Client: My target is an RNA polymerase sigma factor 70 region 4 type 2 domain-containing protein, or possibly one domain of it. The binder is a nanobody.

Target sequence: MDNCRLQARDWLSRSTRKEFEAIIQEAKLTPRQMEIIELKFIHDLKNYQIAMRIDTSVQTVERDLRQAYNSVKRVLKAVT

Starting nanobody: EVQLVESGGGVVQPGGSLRLSCAASGFTLIFGAVYWYRQAAGIERELIARISTGGRTKYVDSVKGRFTISRDNSENTMYLQMNSLRAEDTGLYYCAKEDYGRGGPPILIWGQGTLVTVSS

Folding the sequences together gives this model.
Amino acid sequence: MDNCRLQARDWLSRSTRKEFEAIIQEAKLTPRQMEIIELKFIHDLKNYQIAMRIDTSVQTVERDLRQAYNSVKRVLKAVT
Amino acid sequence: EVQLVESGGGVVQPGGSLRLSCAASGFTLIFGAVYWYRQAAGIERELIARISTGGRTKYVDSVKGRFTISRDNSENTMYLQMNSLRAEDTGLYYCAKEDYGRGGPPILIWGQGTLVTVSS
């Protein structure tokens, strides 16, 4: 089973700090996506808490997460 | 070993400008809020500017409109642009960054400071 078949969310949750930072840096996320990823995976916030923290809607947080996961998935697939 | 090094301080006339830099080594600046503090002689270190991972900024009232904090993750550096400087801006300027493990409490990594003197 190769690494590109893992869901990006699961990989981000289980990665070491070094792996996490390296992959996120390669994913070239937008600044808002970077902050959302930080709040979710480093600070363990739920999506509604993230939306409140950065003054946006839950729907925006969810969309940005989907886009971030797609970018991470592409990077993970490329390194296998 | 993680390290923050400030630079760009100096002597400037009132109304002048300076740009402070804070270079990180031993870690990346991609996550964690970044701060500028200042300390005038005889008083406690004061937070003056904060920038989040996503680029959202906050300033104390005394520097709003005059100072701009920014970060450049590709250069592993953050900045403080200081315009319209006043005598009361004189002090030692420190950068600080949140550093934390996943799920752990954050700690601050501090620079050593760079001196800004605003004198006529």

What is the site like?

Consultant: It is mostly helical, mixing charged and hydrophobic side chains. The structures here are computed, so every effect on binding is a prediction rather than a measurement. Numbering is sequential along each chain, with no antibody scheme.

In the nanobody's first binding loop, CDR1, I30 and F31 lie against a target patch that includes F20, I24 and M34. CDR2 hydrogen-bonds to the target's E35 and E38. In CDR3, D99 forms a salt bridge with target R17, and R102 bonds to the target backbone.

Client: What happens to binding with G101F+G104Q?

Consultant: It is predicted to improve greatly. In CDR3, G101 only grazes the target, whereas F101 rests against its T16, R17, F20 and I42. Q104 just brushes R17. Binder R102 gains a hydrogen bond to the target's F41 backbone, while binder Y100 loses its bond to R17. The ring plausibly fills unused space, though the two mutations aren't tested separately. This variant becomes the baseline.

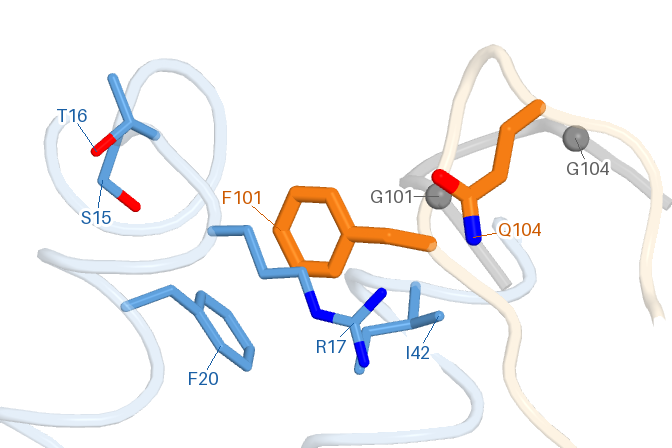
G101F+G104Q near target T16, R17, F20 and I42, with old side chains gray, new ones orange and target residues blue. Each close-up shows one of several predicted models, with close polar atoms joined by dashes; the text counts only contacts that most of the models share.

Client: Suppose G54S+D99E comes next. What does binding do?

Consultant: Predicted binding drops sharply, so the baseline stays. In CDR2, S54 bonds to target E35 through its side chain, where glycine uses its backbone. Binder S52 loses its own bond to E35, and T53 its packing against target E38. E99 keeps the salt bridge to target R17. A disturbed CDR2 may be responsible, but either mutation could contribute.

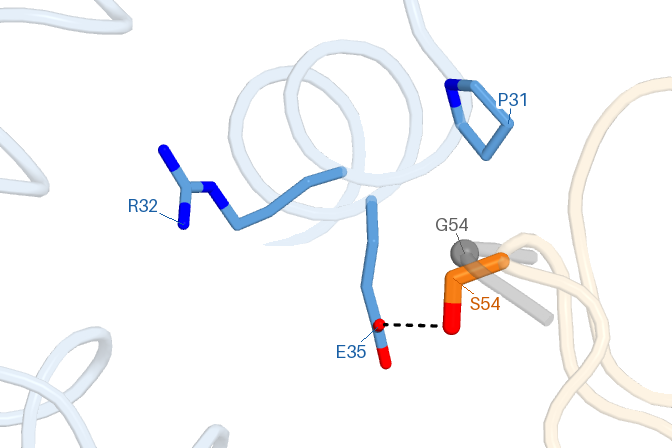
G54S beside target P31, R32 and E35.

Client: Does T53N improve binding?

Consultant: No, modeled binding is much worse. T53 in CDR2 touches target M34, E35 and E38 and hydrogen-bonds to E38. Asparagine keeps most of that but trades packing against M34 for a bond to its backbone. Threonine's methyl group may suit the methionine better than a polar amide does.

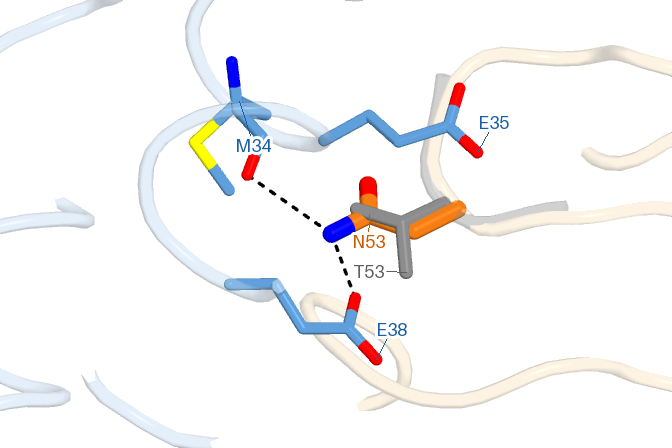
T53N among target M34, E35 and E38.

Client: D99E alone: keep or toss?

Consultant: Toss; binding is expected to worsen. Both acids form the salt bridge from CDR3 to target R17, so the contacts don't explain the loss. Perhaps the shorter aspartate reaches it with less strain.

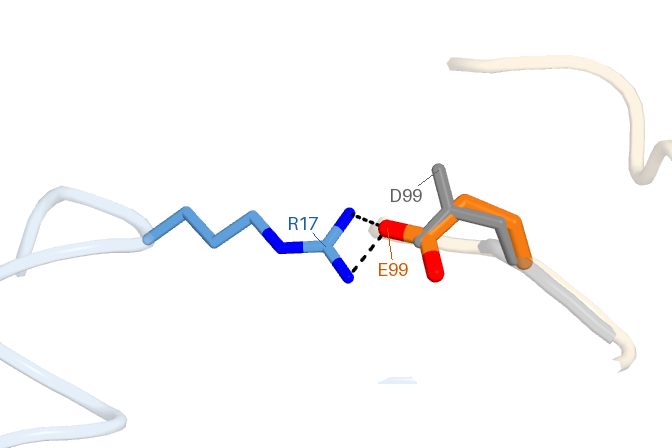
D99E with target R17.

Client: Does S52T+Y100K retain less affinity than the baseline?

Consultant: No, it is predicted to hold more, and both mutations carry forward. T52 keeps serine's hydrogen bond to target E35, and K100 lies against target I42 and H43 as tyrosine does. Binder T53 stops packing against target E38, and R102 loses its bond to target F41. These contacts don't account for the gain, and neither mutation can take sole credit.

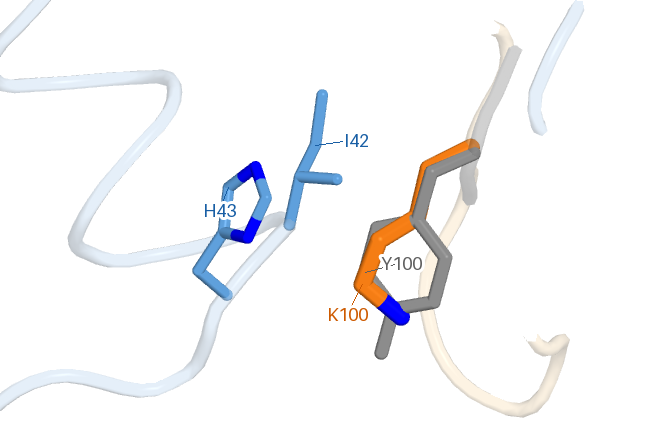
Y100K next to target I42 and H43.

Client: Should I worry that G32Y+R102W might wreck binding?

Consultant: Yes, binding is predicted to fall steeply. In the baseline, the G32 backbone in CDR1 bonds to target E38, and R102 bonds to the backbone of target L12, S13 and S15. The variant can't be placed reliably, so its contacts are unknown. Either bulky ring might disrupt those polar interactions.

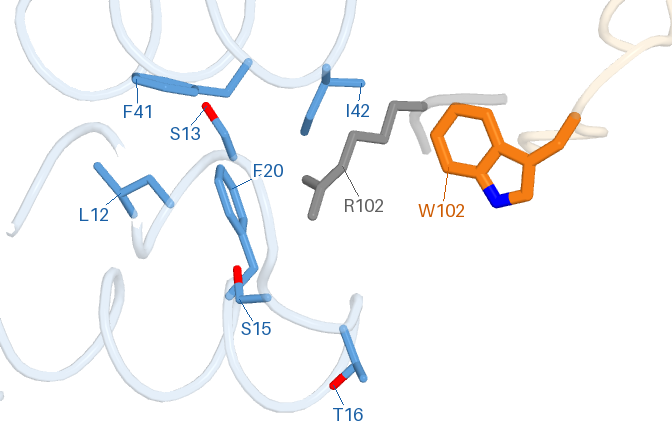
R102W, overlaid on the baseline's pose, near target L12, S13, S15 and F20.

Client: What happens if we go with I107T?

Consultant: Very little; computed binding is roughly unchanged. Neither residue makes a lasting target contact from this CDR3 position, which probably explains the indifference. Binder I30 picks up contact with target M34, but the mutation isn't retained.

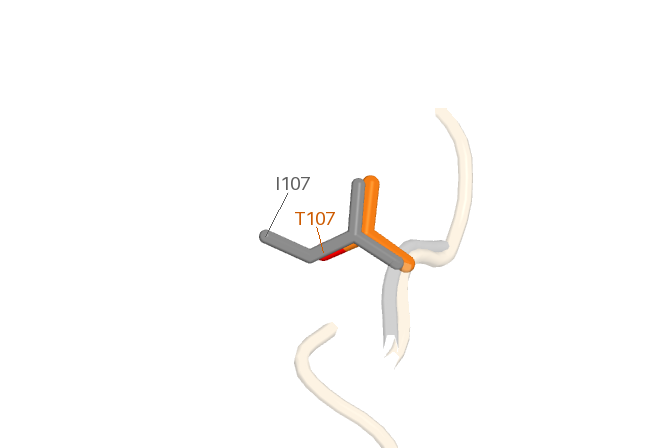
I107T, with no target residue close enough to draw.

Client: Next is I30N+R102N. How does binding respond?

Consultant: It decreases greatly in the prediction. Baseline I30 leans on target E21 and Q25, while R102 reaches the target backbone around S13. No dependable binding pose emerges for the variant. Asparagine offers less nonpolar surface than isoleucine and lacks arginine's reach and charge, so either change could hurt.

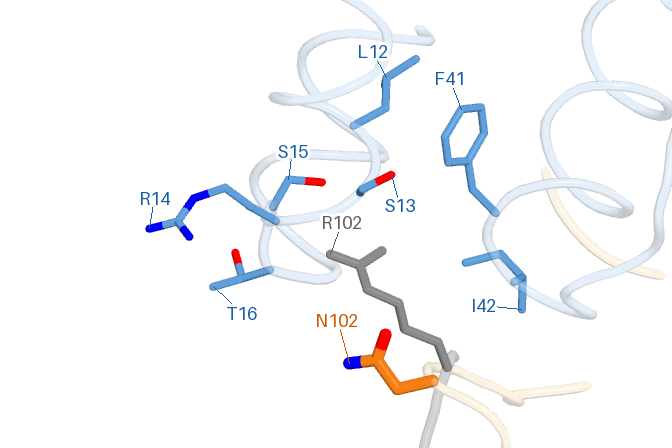
R102N near target L12, S13, R14 and S15.

Client: Does G54L+R56Y improve binding?

Consultant: No, it is expected to make binding far worse. Both original CDR2 residues hold target E35, G54 through a backbone hydrogen bond and R56 through a salt bridge. R56 also touches target I54. The variant's placement is too uncertain to read, but it adds bulk and removes a positive charge beside an acidic residue.

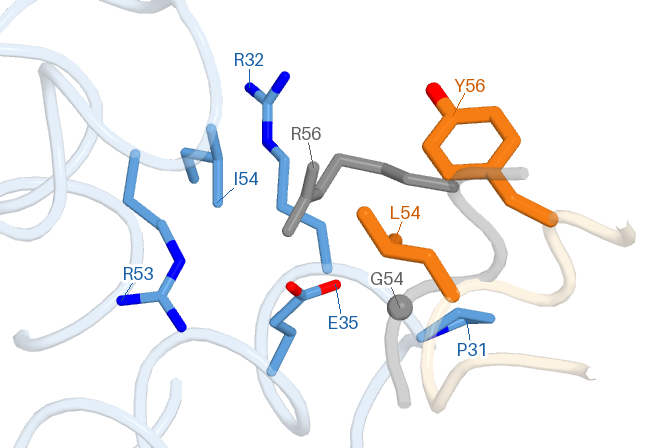
G54L+R56Y with target P31, R32, E35, R53 and I54.

Client: F31L: keep or toss, binding-wise?

Consultant: Either; predicted binding is about the same, and the baseline keeps F31. That CDR1 ring contacts target F20, E21, I24, M34, E38 and I42, while leucine retains only F20. Binder T28 and I30 gain packing against E21 and M34 respectively, which may compensate. A residue with extensive contacts can still be replaceable.

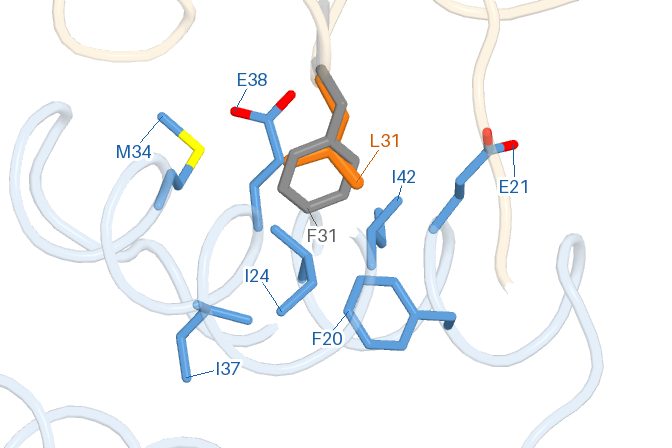
F31L amid target F20, E21, I24, M34, E38 and I42.

Client: Does K100Y+F101G retain less affinity than the baseline?

Consultant: Yes, far less is predicted. Both CDR3 positions return to their starting residues. Y100 gives up target H43, keeps I42 and bonds to R17 and E21. G101 loses all of the ring's packing against target T16, R17, F20 and I42. The new hydrogen bonds apparently can't replace that buried surface, although position 100 may share the blame.

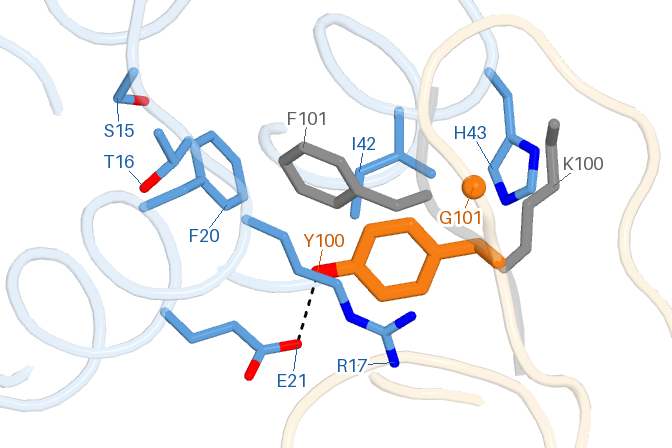
K100Y+F101G near target T16, R17, F20, E21, I42 and H43.

Client: I'm worried about G54L by itself. Should I be?

Consultant: Yes, modeled binding is much weaker. Leucine keeps glycine's backbone bond to target E35 and adds packing against P31, R32 and E35, and CDR1 gains contacts too. However, binder R56 loses its salt bridge to E35. A side chain here seems to upset the neighboring bonds to that glutamate, as in the serine variant.

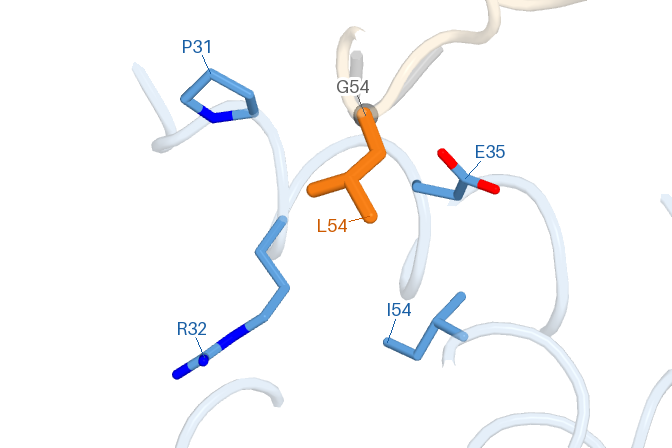
G54L beside target P31, R32, E35 and I54.

Client: What happens to binding with T52Y?

Consultant: It is predicted to weaken. Threonine hydrogen-bonds to target E35, whereas tyrosine hardly reaches it, and a new contact between binder I30 and target M34 doesn't make up the difference. Serine and threonine both make the bond, suggesting that the hydroxyl needs to sit close to the CDR2 backbone.

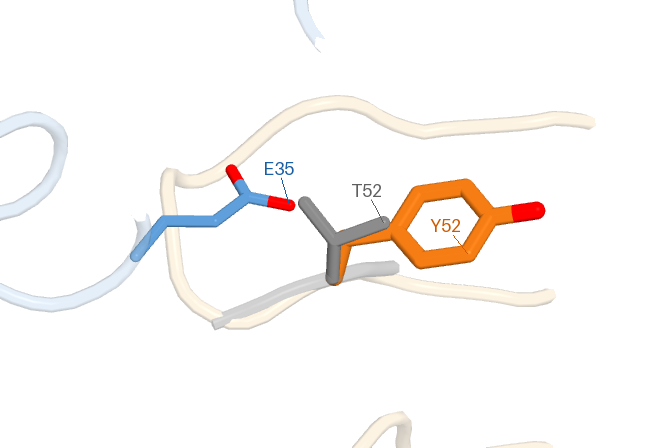
T52Y with target E35.

Client: Say we introduce G55L. What happens then?

Consultant: Predicted binding increases, and this becomes the baseline. G55 in CDR2 only skims target E35, while leucine settles against target P31. Binder I30 also gains contact with target M34. Covering proline's nonpolar ring without losing the bonds to E35 is a plausible source of the gain.

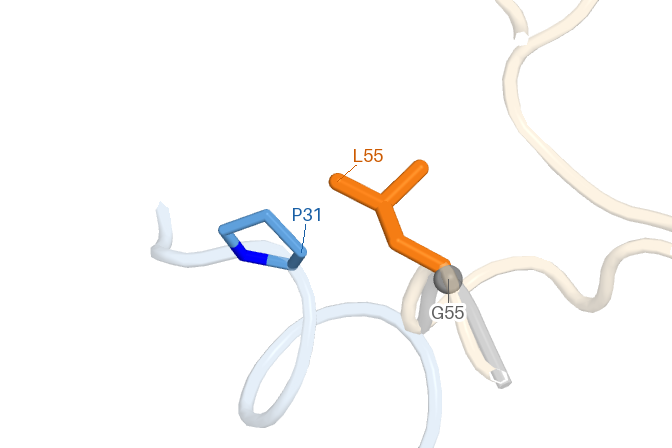
G55L next to target P31.

Client: Does G54N+R102Y improve binding?

Consultant: No, computed binding is far worse. N54 replaces glycine's backbone bond with side-chain bonds to target E35 and the R32 backbone, but binder T52 loses its bond to E35. Binder R56 and F31 lose contact with target I54 and E21 respectively. Y102 rests against target D44, giving up arginine's bonds to the L12 and S15 backbone. Either mutation could be costly.

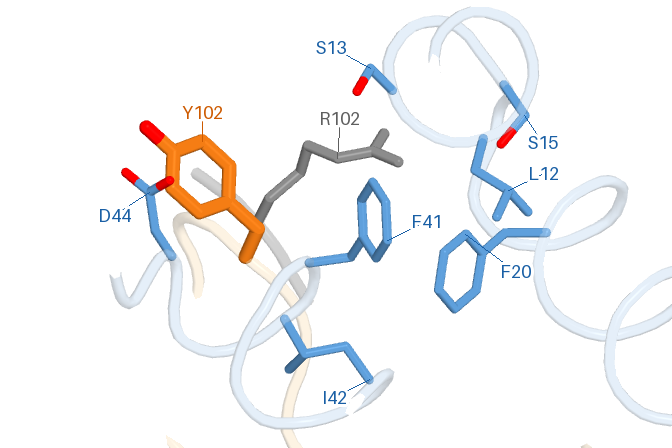
R102Y with target L12, S13, S15 and D44.

Client: Keep or toss T53Y+D99E?

Consultant: Toss; a large loss of binding is predicted. Y53 still touches target M34 but loses threonine's packing against E35 and its hydrogen bond to E38, though binder T52 gains packing against E35. E99 keeps the bridge to target R17. D99E is already unfavorable alone in an earlier baseline, and the missing E38 bond probably adds to the cost.

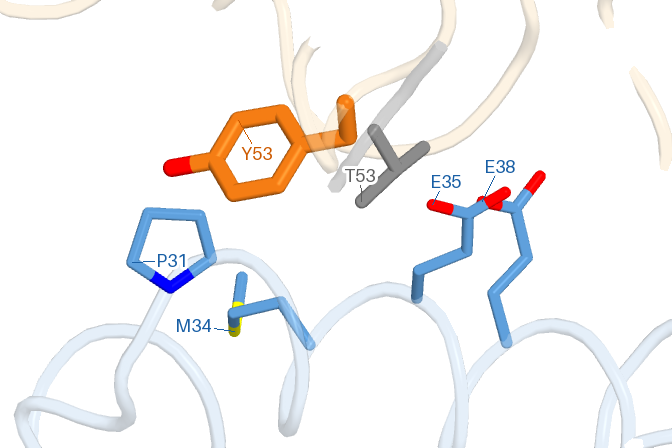
T53Y among target P31, M34, E35 and E38.

Client: Does F31W+R102L hold less affinity than the baseline?

Consultant: Yes, its expected affinity is lower. W31 gains contact with target R17 and a hydrogen bond to E21, but leaves the hydrophobic F20, I24 and M34. L102 only grazes target F41, I42 and D44, and its side chain can't donate arginine's hydrogen bonds. Both changes plausibly matter, but their effects can't be separated.

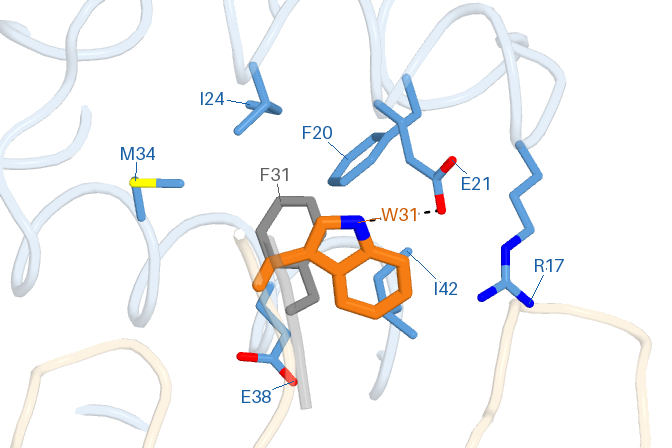
F31W amid target R17, F20, E21, I24, M34, E38 and I42.

Client: Might K100T+R102K wreck binding?

Consultant: No, it is predicted to leave binding about where it is, and the baseline stays. T100 retains only faint contact with target I42 and H43. K102 keeps arginine's bonds to the target's L12 and S15 backbone, adds one to S13 and touches F20. Lysine is also long and positive, so it can apparently serve the same backbone carbonyls.

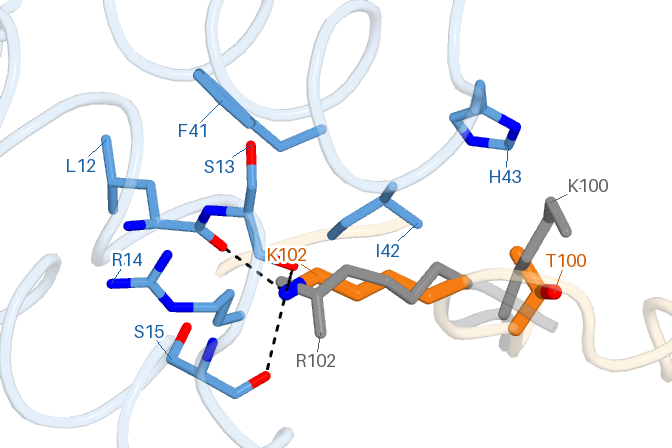
K100T+R102K near target L12, S13, S15, I42 and H43.

Client: Which design is best overall?

Consultant: The one carrying S52T+G55L+Y100K+G101F+G104Q. It is predicted to bind far better than the starting nanobody, and its interface is modeled with confidence.

Final sequence: EVQLVESGGGVVQPGGSLRLSCAASGFTLIFGAVYWYRQAAGIERELIARITTGLRTKYVDSVKGRFTISRDNSENTMYLQMNSLRAEDTGLYYCAKEDKFRGQPPILIWGQGTLVTVSS

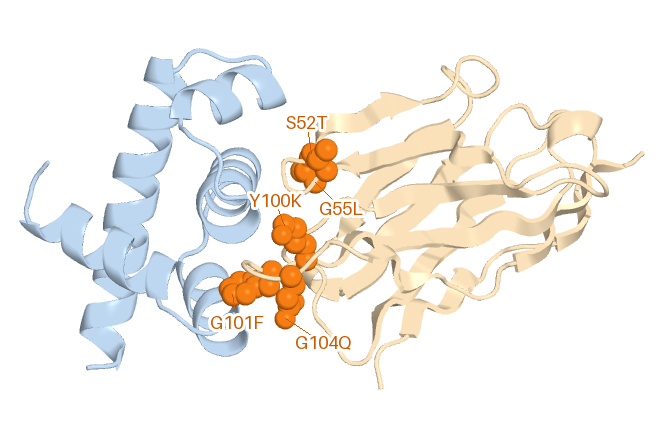
The whole final complex, with the target pale blue, the binder pale orange and side chains that differ from the start as orange spheres.

Client: So what does this target want from a binder?

Consultant: In CDR3, the predictions favor phenylalanine at 101 against target T16, R17, F20 and I42, and a long, positive side chain at 102 for the target backbone at L12 and S15. Both lessons come from paired mutations. At 99, aspartate is preferred to glutamate opposite target R17.

In CDR2, they favor preserving the bonds to target E35 and E38, with a small hydroxyl residue at 52, threonine at 53, glycine at 54 and arginine at 56. Leucine at 55 adds useful cover for target P31. In CDR1, the best design has hydrophobic residues at 30 and 31, where leucine does about as well as F31, and glycine at 32.

The predictions argue against adding a side chain at 54, putting tyrosine at 52, or putting asparagine or tyrosine at 53. Every variant without a positive charge at 102 also fares worse, though each carries a second mutation. Above all, avoid gaining new packing at the expense of the bonds to the target's E35.